# Fitting a minibinder to a bacterial rhodanese domain

The binder in this study covered a mixed surface on a bacterial rhodanese domain-containing protein. A helix rich in glutamine, with nonpolar side chains in between, lay beside short strands and loops carrying both hydrophobic and charged residues. Everything said here about structures and binding comes from computed predictions, not from measurements.

The target sequence: MQIKQITPPEAKAALDADPSAVYLDVRTEMEFAMGHPTGAINVPIASPDSATGGMRLNPDFLAVAQKVLPKDRPIFCGCQVGQRSQMAAQVLVQAGYTNVANVQGGFGGARDTTGWKAAGLPVSSEAGDDVSYAGLRKKAGL

The starting minibinder, 69 residues long: QEEDEDDEYEMDEGYFKLFTKVIELFIKNFGKVPYKELLEKIRKILEKNGVSPENIETFIKLLQEIFRQ

A model of the two together, with the target as the first chain:
């Protein structure tokens, strides 16, 4: 299965053209709070594990996503560089999401791909209940 | 020889590439191999690659939810 790949400028254009489209930021809550694409919502694929210094996969990722995102909505998965969001996009497609793309370069950019921030696209640090993971978990009944 | 020495490629994000490969493996074999045997193969791959028991369990539960039934 191949996940559709889209650049940050292309994702911005698609988000502007379709009010139903969503930028899904799958980075940690801390990364999201420090800055994210304007209008993005946050459902982390993983969080820091202070006990090991590594990452802990989010056991609630799919449950929260399924409660807050209708399956036919255009969804652009983004992370810091594109790898976490690639996994998240695969999970969503296999769960029945029909219009999912991975944002190449994510928020911060990869070596060969300009990220959202460096492309000069709108950035926000808003973390109200409509976009933050804490708020979205609450909406999902978790 | 590799052309690039991209440390970001070799760090936490490389970890997530493993999970995408394992999802592809699961999809390719789902329905061809008994479900429990496929999950055991996945566990062994993740163990060999140093994934923590907690993350293995979380990932296995995710596969079960996706292909739930």
């Amino acid at each position: 299965m191949q996940i559709k790949q889209i650049t940050p400028p292309e994702a911005k254009a698609a988000l502007d053209a379709d009010p139903s489209a969503v930028y899904l930021d799958v980075r940690t809550e801390m990364e999201f709070a420090m800055g994210h694409p304007t209008g993005a919502i946050n459902v982390p694929i993983a969080s820091p594990d202070s006990a090991t210094g590594g990452m802990r996969l989010n056991p609630d990722f799919l449950a929260v996503a399924q409660k807050v995102l209708p399956k036919d909505r255009p969804i652009f998965c983004g992370c810091q560089v594109g790898q976490r969001s690639q996994m998240a996009a695969q999970v969503l497609v296999q769960a029945g999401y029909t219009n999912v793309a991975n944002v190449q370069g994510g928020f911060g950019g990869a070596r060969d791909t300009t990220g959202w921030k460096a492309a000069g696209l709108p950035v926000s640090s808003e973390a109200g209940d409509d976009v933050s993971y804490a708020g979205l978990r609450k909406k999902a009944g978790l | 020889q590799e052309e690039d020495e991209d440390d970001e490629y070799e760090m936490d994000e490389g970890y997530f590439k493993l999970f995408t490969k394992v999802i592809e493996l699961f999809i390719k074999n789902f329905g061809k191999v008994p479900y429990k045997e496929l999950l055991e193969k996945i566990r062994k791959i993740l163990e060999k690659n140093g994934v923590s028991p907690e993350n293995i369990e979380t990932f296995i539960k995710l596969l079960q939810e996706i292909f739930r039934q």

The binder met this surface mainly with its first and third helices. At each step, a script made substitutions in the best design so far, called the parent, and they were carried forward only if the variant outranked it.

## Step 1: Position 24

The first substitution was E to L at position 24, in the binder's first helix, where the glutamate had hydrogen-bonded to target Q90.

Predicted binding was greatly reduced, and the model could not place the variant with confidence. A bulky nonpolar group may sit badly beside that polar amide, but without a reliable structure the cause was uncertain.

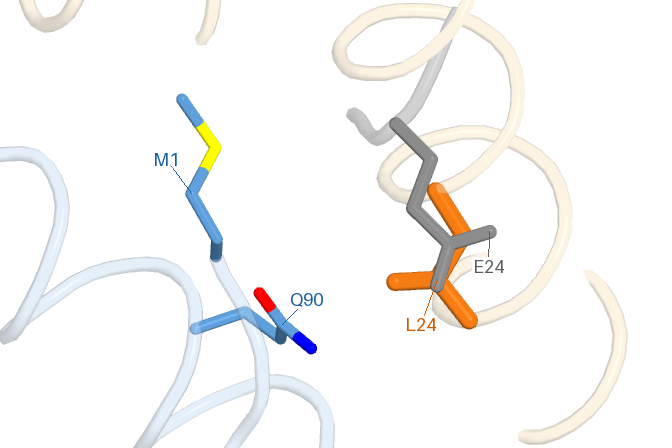
E to L at position 24 near target M1 and Q90, with the old side chain gray, the new one orange and target residues blue. These views use one predicted model apiece and draw its polar contacts as dashes; the text follows the consensus of the predictions, so the two can differ.

## Step 2: Positions 23, 54 and 65

This step combined I to M at position 23, E to V at position 54 and E to Q at position 65. I23 had rested against target Q90. In the third helix, E54 had formed a salt bridge with target R56 while lying near the like-charged D49, and E65 had grazed target L62.

Predicted binding improved, and the variant became the parent. M23 reached target V91 as well as Q90, V54 lay against R56, and Q65 remained peripheral. Binder D12 also gained a salt bridge to target R84. Added nonpolar contact and relief of charge repulsion may both have helped.

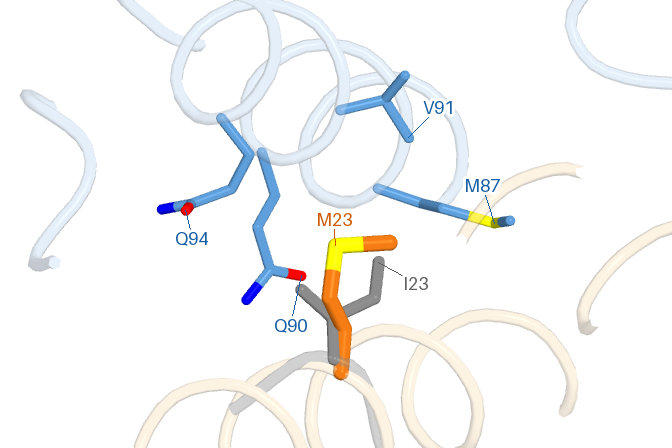
I to M at position 23, with target M87, Q90, V91 and Q94.

## Step 3: Positions 16, 17 and 24

The first helix received F to Q at position 16, K to M at position 17 and E to W at position 24. F16 had nestled among target A46, L57, Q83, R84 and M87, while K17 and E24 only brushed Q83 and Q90, respectively.

By the model, this variant was far less likely to bind, and no dependable complex emerged. A polar amide in the ring's largely hydrophobic site was one plausible cause, and the bulk of W24 was another.

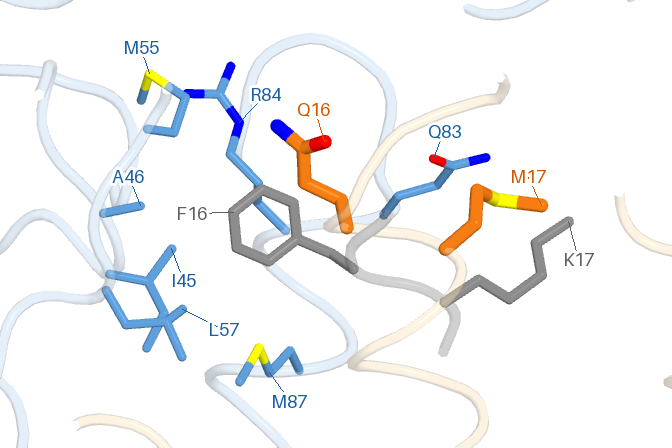
F to Q at position 16 and K to M at position 17, with target I45, A46, M55, L57, Q83, R84 and M87.

## Step 4: Positions 16, 58 and 66

F to Q at position 16 came with T to S at position 58 and I to M at position 66. F16 had occupied the site around target L57 and M87, T58 had touched L57 and P59, and I66 had touched V91 and Q94.

The set was predicted to be strongly deleterious, with the binding mode left unresolved. Sharing Q16 with the previous variant cast suspicion on that substitution, though neither step isolated it.

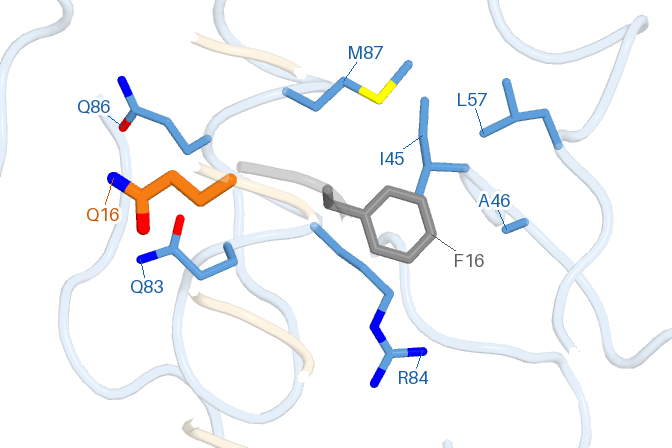
F to Q at position 16, overlaid on the parent's pose, with target I45, A46, L57, Q83, R84, Q86 and M87.

## Step 5: Positions 9, 11 and 20

Next came Y to S at position 9, M to K at position 11 and T to S at position 20. Y9 and M11 had no lasting target contacts, and T20 lightly touched target Q86, M87 and Q90.

Predicted binding was essentially unchanged, so the parent stayed. S20 hydrogen-bonded to target Q90, but the binder lost the D12 salt bridge and M23's contact with V91. Gains and losses may have canceled.

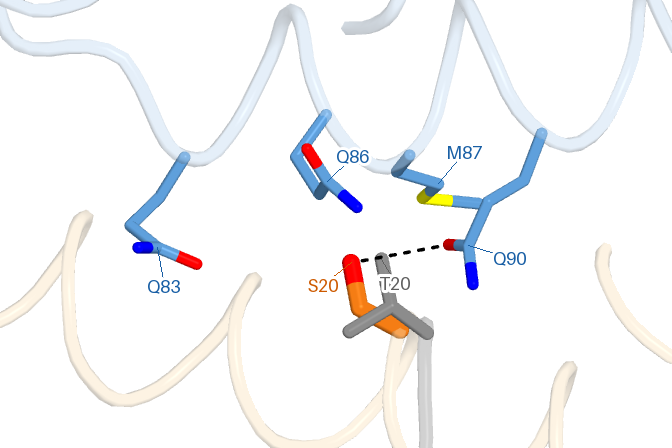
T to S at position 20, with target Q83, Q86, M87 and Q90.

## Step 6: Position 18

The lone substitution was L to A at position 18, a first-helix residue with no regular contact with the target.

Predicted binding fell sharply. A18 made no contact either, although binder N55 stopped packing against target L57. The leucine may have supported the binder's own fold, holding the interface helices in place.

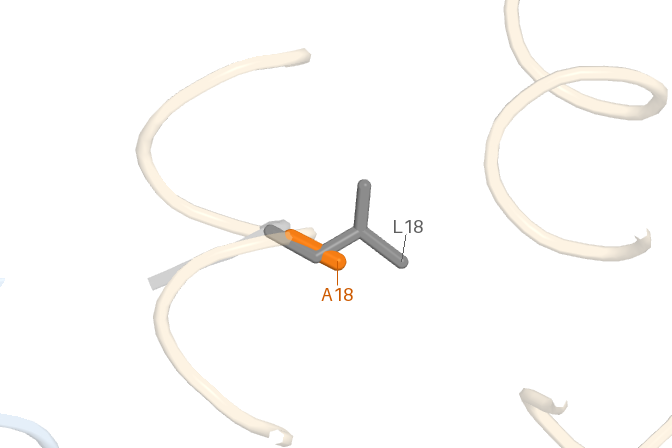
L to A at position 18, with no target residue near enough to draw.

## Step 7: Positions 1, 7 and 12

The binder's opening loop received Q to G at position 1 and D to P at position 7, both at sites clear of the target. D to V at position 12 replaced the salt-bridge partner of target R84.

The variant was more likely to bind, by the model, and took over as parent. V12 packed against R84, while binder Y9 now hydrogen-bonded to target E31 and leaned on Q80. This end of the helix may have settled more snugly, though no single substitution could be credited.

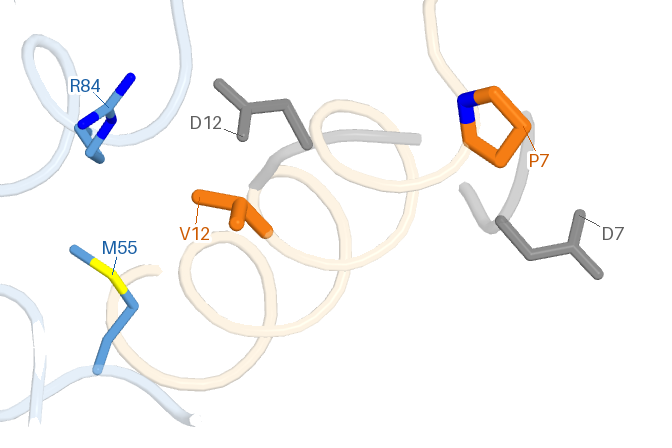
D to V at position 12 and D to P at position 7, with the old binder overlaid on the new pose near target M55 and R84.

## Step 8: Position 8

E to D at position 8 shortened an acidic loop residue that had no steady partner on the target in this parent.

The substitution was predicted to be beneficial and was kept. D8 also stayed off the target, so contacts did not explain the gain. Aspartate often caps the start of a helix, and might have done so here.

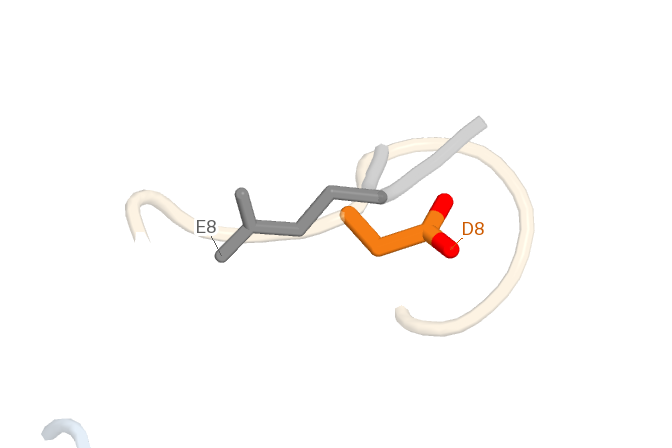
E to D at position 8, with no target residue in drawing range.

## Step 9: Positions 9, 16, 27 and 58

The substitutions were Y to L at position 9, F to L at position 16, I to F at position 27 and T to V at position 58. Y9 had engaged target E31 and Q80, F16 the site around L57 and M87, I27 Q94, and T58 L57 and P59.

Predicted binding was much reduced, and the binder's placement became uncertain. Leucine could supply neither tyrosine's hydroxyl nor phenylalanine's flat ring, and either loss may have mattered.

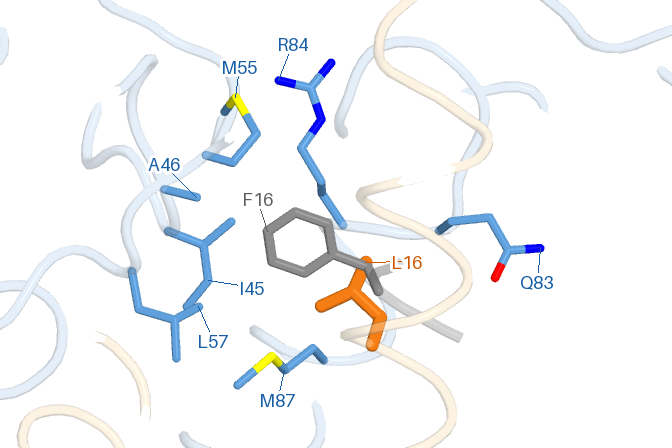
F to L at position 16, with target I45, A46, M55, L57, Q83, R84 and M87.

## Step 10: Position 5

E to S at position 5 removed a charge from the opening loop, at a site without persistent target contact.

The model predicted a neutral effect, and the parent was retained. S5 found no partner either, suggesting that this position mattered little to the interface.

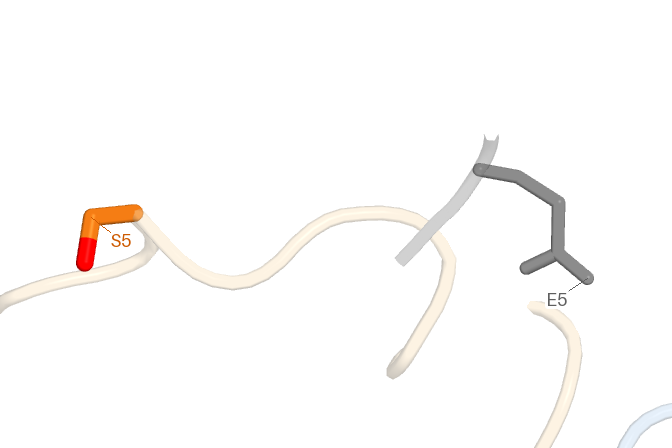
E to S at position 5, with the old binder overlaid on the new pose and no target residue nearby.

## Step 11: Positions 7, 9, 27 and 58

This variant carried P to A at position 7, Y to H at position 9, I to V at position 27 and T to E at position 58. P7 had been free of the target, whereas Y9 had contacted target E31 and Q80, I27 Q94, and T58 L57 and P59.

It was far less likely to bind, by the model. E58 gained a salt bridge to target R56 but left P59, H9 lost the tyrosine's contacts, and V27 still touched Q94. The new charge pair apparently could not offset the other changes.

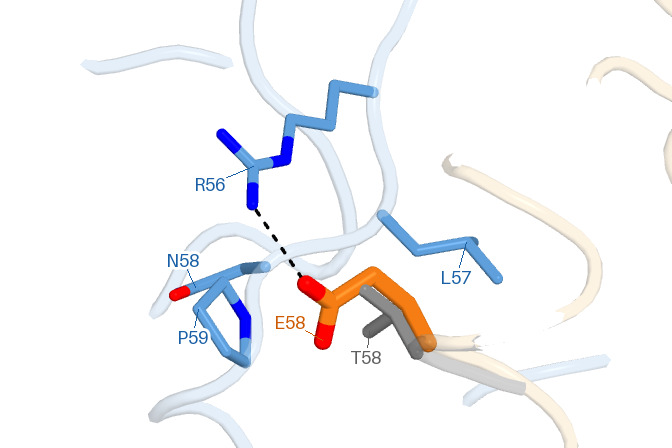
T to E at position 58, with target R56, L57, N58 and P59.

## Step 12: Position 24

E to A at position 24 replaced the glutamate that hydrogen-bonded to target Q90 in this parent.

Predicted binding was about the same, and the parent stood. A24 only skimmed Q90, so the hydrogen bond seemed dispensable. Although the parents differed, this suggested that the trouble with leucine in step 1 lay in its nonpolar bulk.

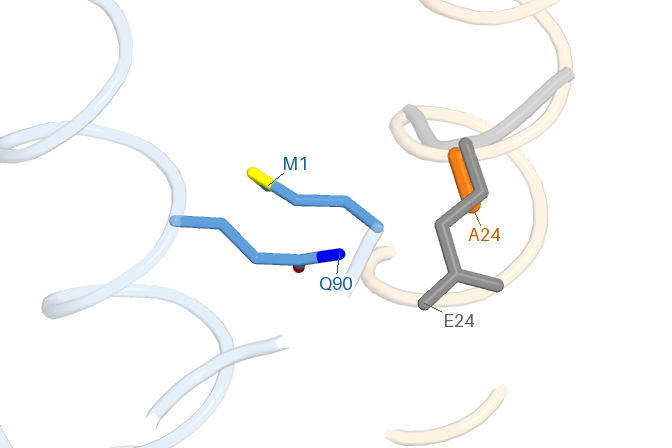
E to A at position 24, with target M1 and Q90.

## Step 13: Positions 13, 20 and 27

Here E to K at position 13 joined T to S at position 20 and I to S at position 27. E13 had packed against target V81 and Q83 and hydrogen-bonded to the Q83 backbone. T20 had met target Q86, M87 and Q90, and I27 had met Q94.

The combination was predicted to be highly deleterious. S20 and S27 hydrogen-bonded to Q90 and Q94, respectively, but K13 scarcely reached Q83, and binder Y9 and V12 lost their contacts. Reversing the charge near target R84 may have dislodged this end of the helix.

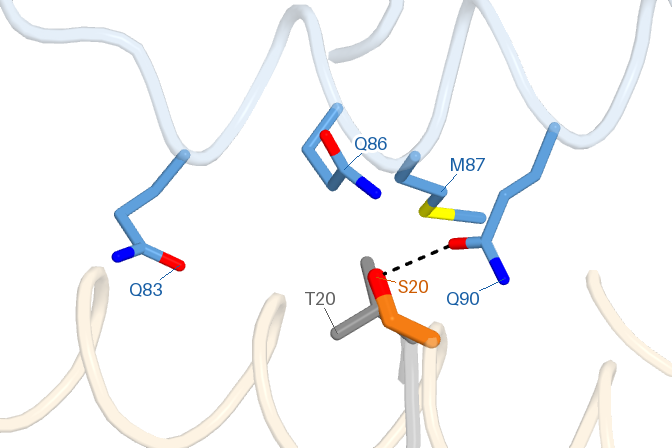
T to S at position 20, with target Q83, Q86, M87 and Q90.

## Step 14: Positions 17, 23 and 62

The script introduced K to S at position 17, M to H at position 23 and L to V at position 62. K17 had touched target Q83, M23 target Q90 and V91, and the binder's L62 both V91 and the target's own L62.

Predicted binding dropped steeply. S17 kept Q83, H23 traded V91 for Q94, and V62 held only V91. Thinner hydrophobic cover over V91 was a possible explanation.

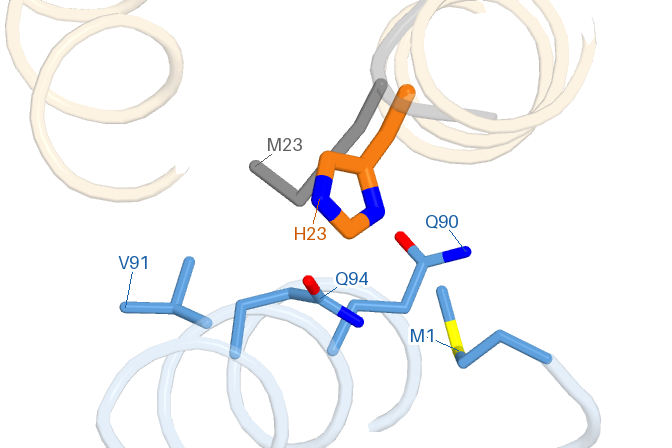
M to H at position 23, with target M1, Q90, V91 and Q94.

## Step 15: Positions 2, 14 and 58

E to P at position 2 and G to R at position 14 altered sites off the interface. T to I at position 58 changed the residue lying against target L57 and P59.

With predicted binding improved, this became the parent. I58 kept both contacts, while P2 and R14 made none. Isoleucine may have suited those nonpolar neighbors better, and replacing glycine may have steadied the first helix.

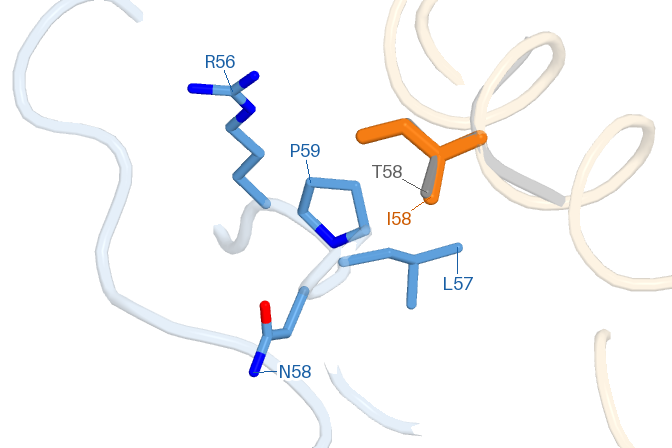
T to I at position 58, with target R56, L57, N58 and P59.

## Step 16: Positions 27, 29, 30 and 62

This step grouped I to S at position 27, N to L at position 29, F to K at position 30 and L to I at position 62. I27 had rested on target Q94, and binder L62 on target L62 and V91. N29 and F30 had no stable target contacts.

The set was predicted to be beneficial and was carried forward. S27 and K30 both hydrogen-bonded to Q94, and S27 also bonded to the backbone of target M1. I62 retained V91, and L29 stayed clear. Polar partners may have suited this edge, although S27 had not rescued step 13.

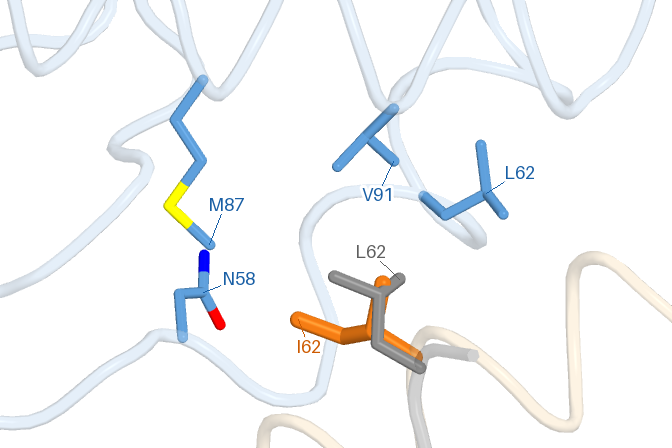
L to I at position 62, with target N58, L62, M87 and V91.

## Step 17: Position 16

F to I at position 16 was tested alone. The ring had contacted target A46, M55, L57, Q83, R84 and M87.

By the model, the variant was much less likely to bind. I16 touched Q83, Q86 and M87 but no longer the strand residues, and binder Y9 and E13 lost hydrogen bonds. A branched side chain apparently could not span the site as the ring had.

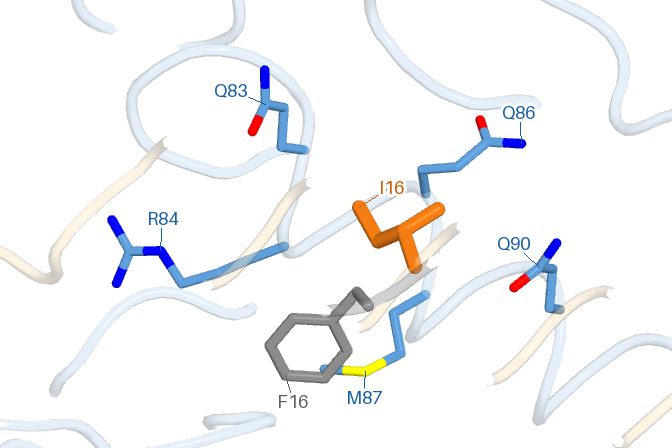
F to I at position 16, with the old binder overlaid on the new pose beside target Q83, R84, Q86, M87 and Q90.

## Step 18: Positions 20, 54 and 66

T to A at position 20 accompanied V to I at position 54 and I to V at position 66. T20 had hydrogen-bonded to target Q83 and Q90 and packed along Q86, M87 and Q90. V54 had touched target R56, and I66 V91 and Q94.

Predicted binding was reduced, and the parent remained. I54 and V66 kept the same partners, but A20 retained only a backbone hydrogen bond to Q90. Losing threonine's hydroxyl and packing was a plausible cause, though it was not isolated.

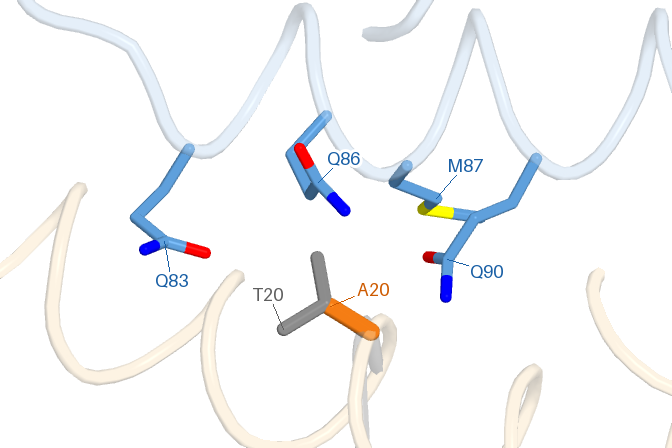
T to A at position 20, with target Q83, Q86, M87 and Q90.

## What this target wants

The best design came from step 16 and included the substitutions from steps 2, 7, 8 and 15. Its interface was modelled confidently, and its predicted binding was far better than at the start.

The final sequence: GPEDEDPDYEMVERYFKLFTKVMELFSKLKGKVPYKELLEKIRKILEKNGVSPVNIEIFIKILQQIFRQ

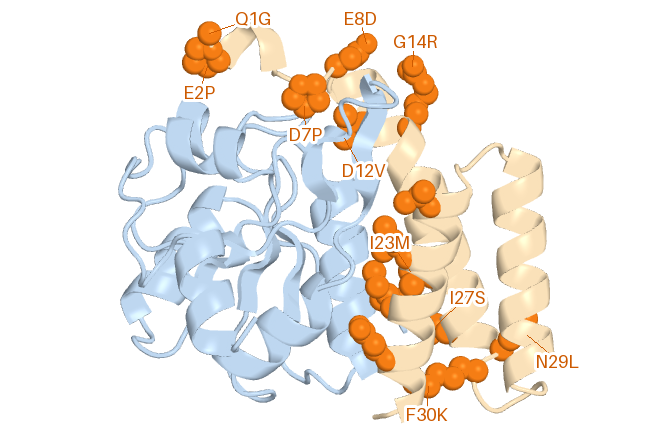
The final complex, with the target pale blue, the binder pale orange and side chains that differ from the start shown as orange spheres.

The predictions favored an aromatic anchor at binder position 16, bridging the target's strands and the helix bearing M87. Every variant without F16 fared far worse. Around it, they favored hydrophobic side chains: binder F19 and F59 against target L57 and M87, I58 against L57 and P59, and M23, I62 and I66 over V91.

At the rim, the favored designs offered hydrogen bonds: binder Y9 to target E31, E13 and N55 to the target's backbone, a small hydroxyl side chain at position 20 beside Q90, and S27 and K30 to Q94. Valines at positions 12 and 54 served in place of salt bridges to target R84 and R56. Many of these preferences came from grouped substitutions and remained tentative.

The clearest things to avoid, by the model, were replacing F16, placing a bulky nonpolar residue at position 24 and trimming L18, which mattered without touching the target. Lysine at position 13 and glutamate at position 58 were also suspect, though neither was tested alone.